The binder covers a mostly helical surface on the PRD domain of the transcription antiterminator LacT from Lacticaseibacillus casei, where aliphatic side chains and two tyrosines lie beside acidic residues. The binder is a helical miniprotein of 65 residues.

Target: NIPIDVVTTTYEIIDVAQKQYRLKVLDYIYITLSDHIYEAYKRYQAGTYQETMVPDFHIQYPAEYAVAKQALQIIATNLGVQFPQSEIKNLALHFINASGEDDGE

Starting binder: NSLKAAAIYFIRRAFDSLISKASEDRREELRKIFKKAIEEVKSAESREEIKDLMGKTIKFVKKYQ

Predicted starting complex, target first:
């Protein structure tokens, strides 16, 4: 149900987070981030996107915010949508909340 | 394995989207490729191998169109 472009975009963002920014993220982020991006994409395309009032945590979580900034650019390139800058806070929160290591299952 | 489960979910979503847009004569080929990708994830022995399989699958799906 999720479009190919959303799936590939999500993979690229998480790959950047892990390889370029060395973030440790729980495996569920593949599902939660792709769902978020798709829902935001649908709202943007329908003209119903609303900016969130999520607090700014960039001082506490500089790496997650750097990833989120790059993610916004990757989304623009791959999906053709330019979310407002406030979306950086939502994307960063996904990495903040999913922080951690999974067991070596 | 949580990473295997996530990878299987991701690969299934990508192939479902590709197959829904494909012509009838290409759907069976795509289903075979999907099944092979899933079997490779299931038989993978490391997290790096699973991530590599996801990456290869995503690149294939992007190029197939």
């Amino acid at each position: 149900n999720i479009p190919i472009d959303v799936v590939t975009t999500t993979y690229e963002i998480i790959d950047v987070a892990q390889k370029q920014y060395r973030l440790k993220v729980l495996d569920y982020i593949y599902i939660t981030l792709s769902d978020h991006i798709y829902e935001a994409y649908k709202r943007y395309q329908a003209g119903t996107y609303q900016e969130t009032m999520v607090p700014d945590f960039h001082i506490q979580y500089p790496a997650e915010y750097a990833v989120a900034k790059q993610a916004l650019q990757i989304i623009a390139t791959n999906l053709g949508v330019q979310f407002p800058q406030s979306e950086i806070k939502n994307l960063a929160l996904h990495f903040i909340n999913a922080s951690g290591e999974d067991d070596g299952e | 394995n949580s990473l295997k489960a996530a990878a299987i979910y991701f690969i299934r979503r990508a192939f479902d989207s590709l197959i829904s847009k494909a012509s009838e004569d290409r759907r069976e080929e795509l289903r075979k490729i999907f099944k092979k990708a899933i079997e490779e994830v299931k038989s993978a022995e490391s997290r790096e191998e699973i991530k590599d399989l996801m990456g290869k699958t995503i690149k294939f799906v992007k190029k197939y169109q």

All structures and binding effects here are computed, not measured. Each variant is compared with the template, the best design so far. Residues belong to the binder unless marked as the target's.

## Variant 1

Problem: Does N1->Y + L3->K + R47->Y bind better or worse than the template?

Solution: Worse; predicted binding drops. In the template, L3 packs against target D27 and hydrogen-bonds to it through the backbone, while R47 adds a salt bridge. N1 only grazes the target. Losing the salt bridge may hurt, but the variant has no reliable modelled pose to confirm this.

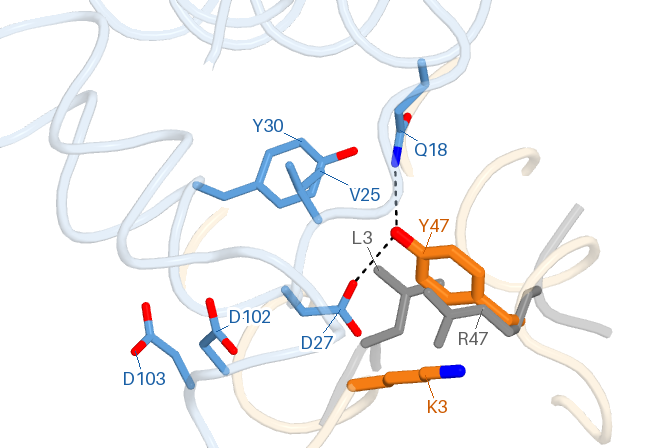
R47->Y and L3->K near target D27 and Y30, with old side chains gray, new ones orange and target residues blue. Throughout, dashed lines are the polar contacts of just the one model drawn; the text counts only contacts that most of the models share.

## Variant 2

Problem: Is binding lost with S2->R + Y9->H + F10->H?

Solution: Yes, predicted binding declines. On the template's first helix, S2 hydrogen-bonds to target D27, Y9 meets target I31, and F10 lies among target V7, T10, Y11, Y30 and S34. The new pose is uncertain, but polar histidines plausibly suit this largely hydrophobic patch poorly.

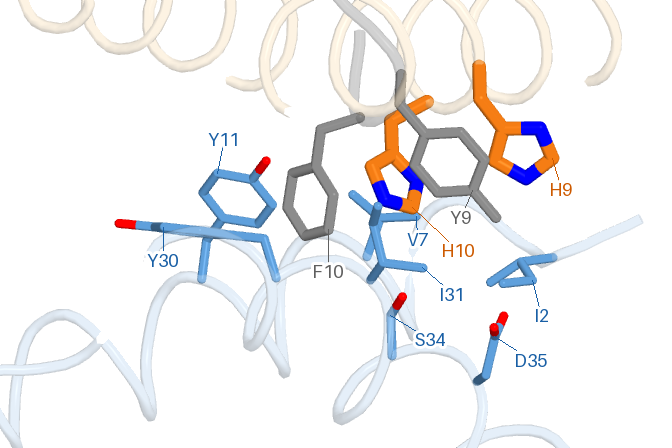
F10->H and Y9->H beside target V7, Y11, Y30 and I31.

## Variant 3

Problem: After N1->R + S2->K + K51->L, does the binder attach better?

Solution: No, it is predicted to attach less well. N1 and K51 make only marginal contact in the template, so replacing the serine that bonds to target D27 is a possible cause. No dependable pose emerges to test that.

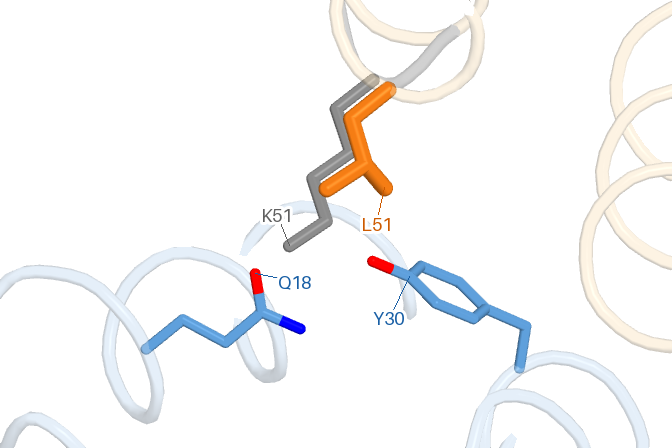
K51->L near target Q18 and Y30.

## Variant 4

Problem: Is binding lower or higher after L3->H + L18->W?

Solution: Lower, by prediction. Histidine may disturb the fit of position 3 against target D27, while tryptophan adds bulk where L18 has no stable contact. The new contacts are unresolved.

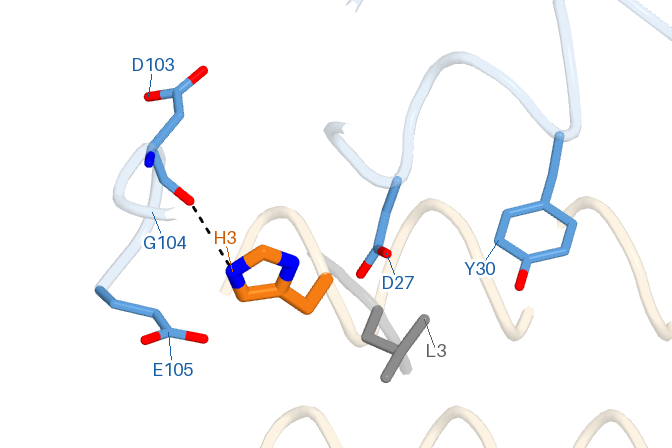
L3->H near target D27 and Y30.

## Variant 5

Problem: How does L3->Y + R13->P + I58->W alter recognition of the target?

Solution: Predicted recognition worsens, and the binder cannot be placed reliably. Proline probably distorts the first helix, where R13 brushes target V7. The large rings may also fit poorly where L3 meets target D27 and I58 meets target T8 and Y11.

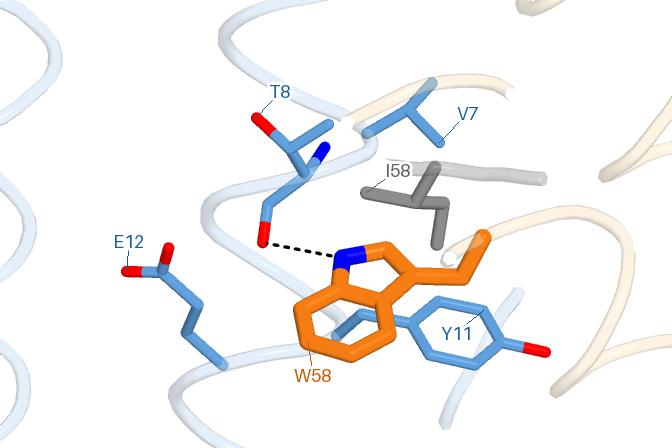
I58->W beside target T8 and Y11.

## Variant 6

Problem: Might L3->Y + A6->W + F10->M bind more poorly?

Solution: Yes, poorer binding is expected, so the starting design remains the template. All three positions contact the target from the first helix. Small A6 rests against target Y30, where tryptophan could crowd the interface, though without a trustworthy pose this is conjecture.

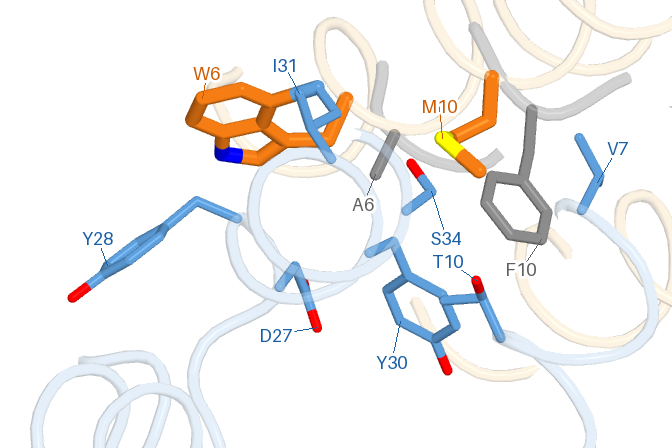
F10->M and A6->W near target V7, Y30 and I31.

## Variant 7

Problem: Does F10->M + A14->L + S17->G bind better or worse than the template?

Solution: Far better, by prediction, and it becomes the template. Flexible M10 keeps contact with target V7, Y11 and Y30. L14 packs against target I4 and V7, whereas alanine scarcely reaches the former, and G17 gives up most of serine's contact with target I4. Elsewhere, K51 gains a hydrogen bond to target Q18. Fuller hydrophobic packing probably helps, but the mutations share the credit.

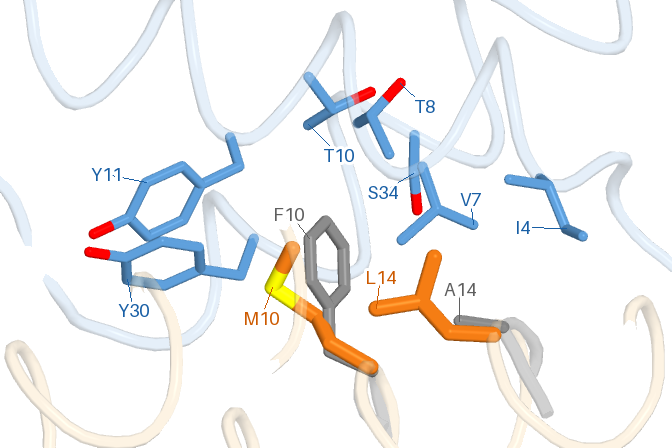
F10->M and A14->L against target I4, V7, Y11 and Y30.

## Variant 8

Problem: Is binding lost with Y9->F + G55->D?

Solution: No, a large gain is predicted, and both mutations are carried forward. Without its hydroxyl, ring 9 loses a hydrogen bond to target D35 but extends its packing from target I31 to target I2 and S34. On the third helix, D55 packs against and hydrogen-bonds to target Y11, which glycine hardly reaches. Either change, or both, could explain the gain.

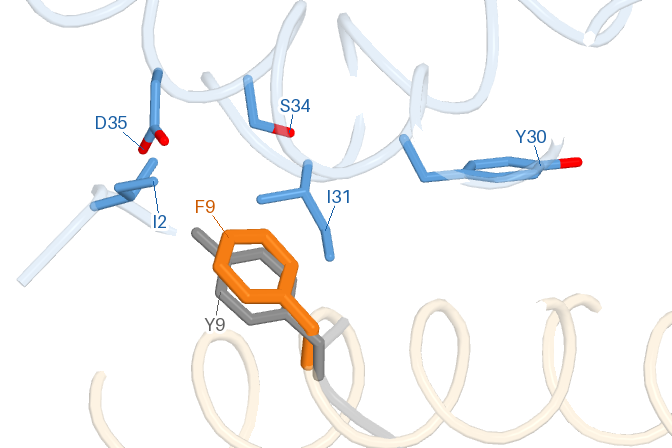
Y9->F among target I2, I31, S34 and D35.

## Variant 9

Problem: After R13->K + R27->K, does the binder attach better?

Solution: No, it is predicted to attach about as before, and the template stays. Both mutations conserve charge. K13 lies against target V7 as arginine does, and position 27, on the second helix, makes no lasting contact.

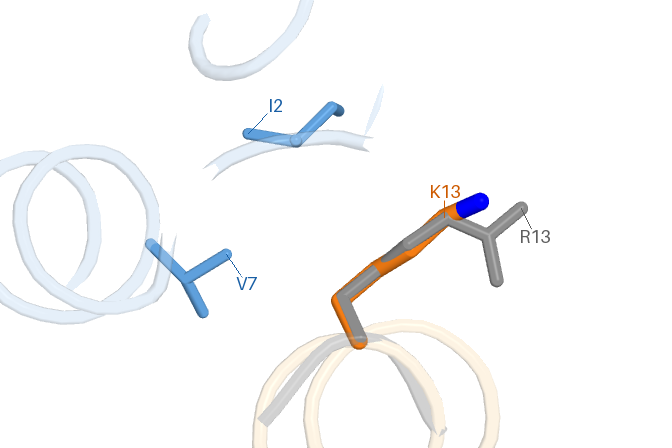
R13->K near target I2 and V7.

## Variant 10

Problem: Is binding lower or higher after A5->I + E45->K + I58->V?

Solution: Neither; predicted binding is essentially the same, and the template is kept. The shorter V58 still reaches target T8 and Y11. I5 only skims target Y28 and I31, and loop position 45 stays out of contact.

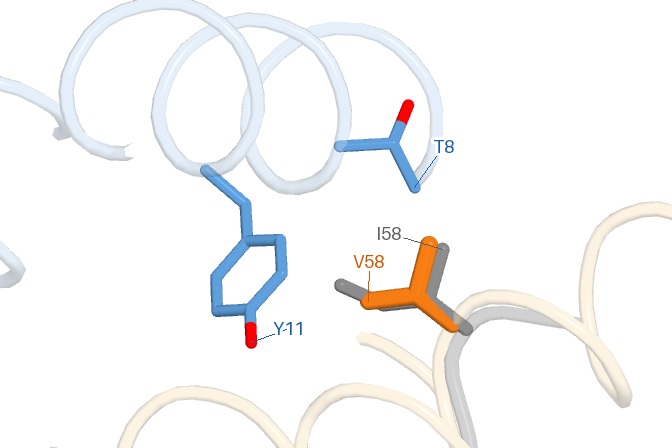
I58->V against target T8 and Y11.

## Variant 11

Problem: How does L3->K + D55->Y + I58->Y alter recognition of the target?

Solution: Predicted recognition worsens greatly. In the template, L3 sits against target D27 and Y30, while D55 and I58 both meet target Y11. Two new rings may crowd that tyrosine and cost the aspartate's hydrogen bond, but the new pose is too uncertain to tell.

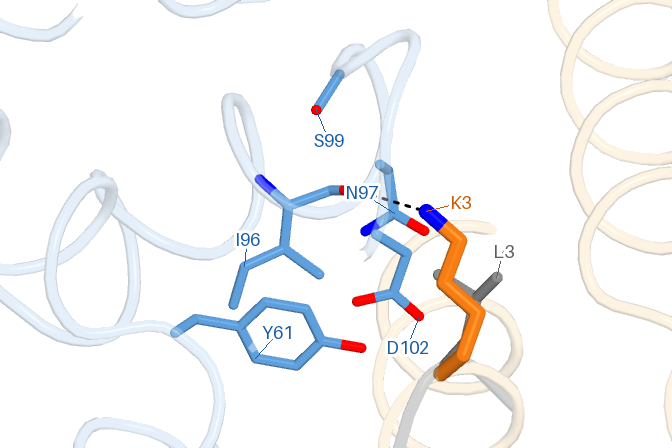
L3->K, with the old binder laid onto the new pose, near target Y61, I96 and N97.

## Variant 12

Problem: Might F9->Y + M10->L + G17->S bind more poorly?

Solution: Yes, much poorer binding is expected. Y9 regains its hydrogen bond to target D35 but stops packing against target I2 and S34, and branched L10 loses target Y11. S17 bonds to the backbone of target I2, and R13 trades packing against target V7 for a salt bridge to target D35. The added polar contacts apparently cannot repay the lost packing.

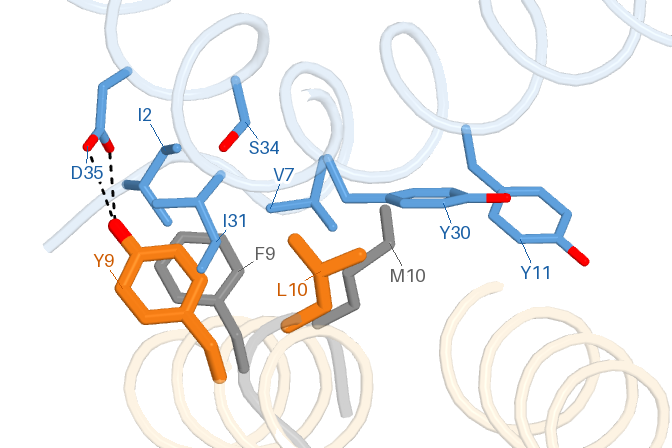
F9->Y and M10->L near target I2, Y11, I31 and D35.

## Variant 13

Problem: Does S46->K + K51->W + M54->Y bind better or worse than the template?

Solution: Far worse; predicted binding drops sharply. In the template, K51 hydrogen-bonds to target Q18 and Y30, M54 contacts target Y11 and Y30, and S46 is off the interface. Bulky rings probably fit less well than these flexible chains, although no reliable pose shows how.

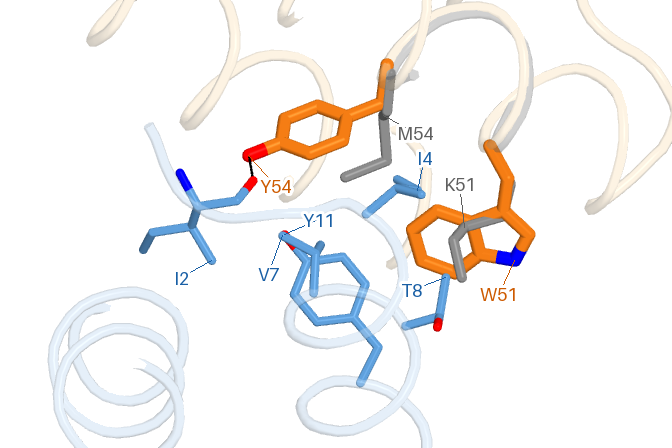
K51->W and M54->Y, with the old binder laid onto the new pose, near target I4, V7 and Y11.

## Variant 14

Problem: Is binding lost with F34->G + E45->K + I58->V?

Solution: No, it is predicted to be preserved, and the template stays. Positions 34 and 45 make no stable target contact. V58 keeps target Y11 but loses target T8, and D55 packs less, changes that seem tolerable. Glycine can destabilise a helix, however, so similar predicted binding need not mean similar stability.

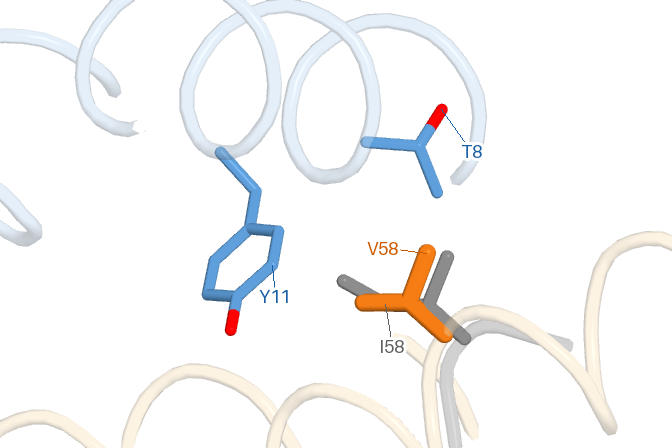
I58->V beside target T8 and Y11.

## Variant 15

Problem: After A7->F + D25->S + I50->A, does the binder attach better?

Solution: Yes, it is predicted to attach slightly better, and becomes the template. F7 reaches target Y11 and Y30, which alanine does not, while positions 25 and 50 remain out of contact. M10 gains target T10, but M54 loses target Y30, perhaps limiting the benefit.

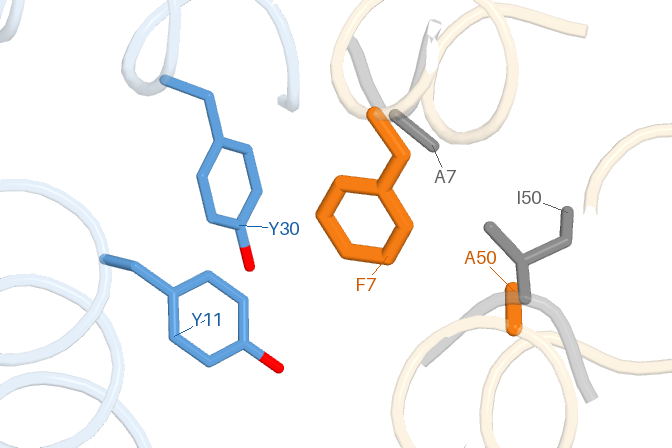
A7->F and I50->A with target Y11 and Y30.

## What the target wants

Variant 15 is the best design overall, predicted to bind far better than the start. It carries A7->F + Y9->F + M10 in place of F10 + A14->L + S17->G + D25->S + I50->A + G55->D.

Final binder: NSLKAAFIFMIRRLFDGLISKASESRREELRKIFKKAIEEVKSAESREEAKDLMDKTIKFVKKYQ

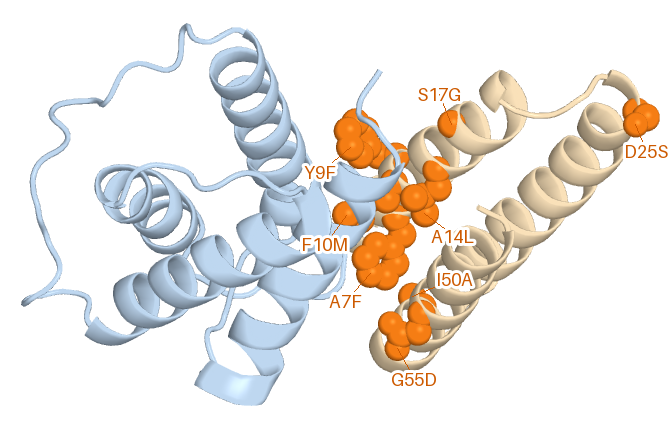
The final complex, with the target pale blue, the binder pale orange and side chains that differ from the start as orange spheres.

The predictions favor a hydrophobic face on the first helix: F7 and M10 against target Y11 and Y30, F9 against target I2 and I31, and L14 against target I4 and V7, with small residues at 6 and 17. On the third helix, M54, I58 and V61 extend the packing, and valine is tolerated at 58.

Around this core they favor specific polar partners: S2, the L3 backbone and R47 for target D27, K51 for target Q18, and D55 for target Y11.

They disfavor variants with aromatic rings at 6, 51, 54, 55 or 58, histidines at 9 and 10, proline within the first helix, replacements of the residues holding target D27, or polar contacts gained at the expense of packing. Because every variant combines mutations, these preferences for individual positions remain inferences.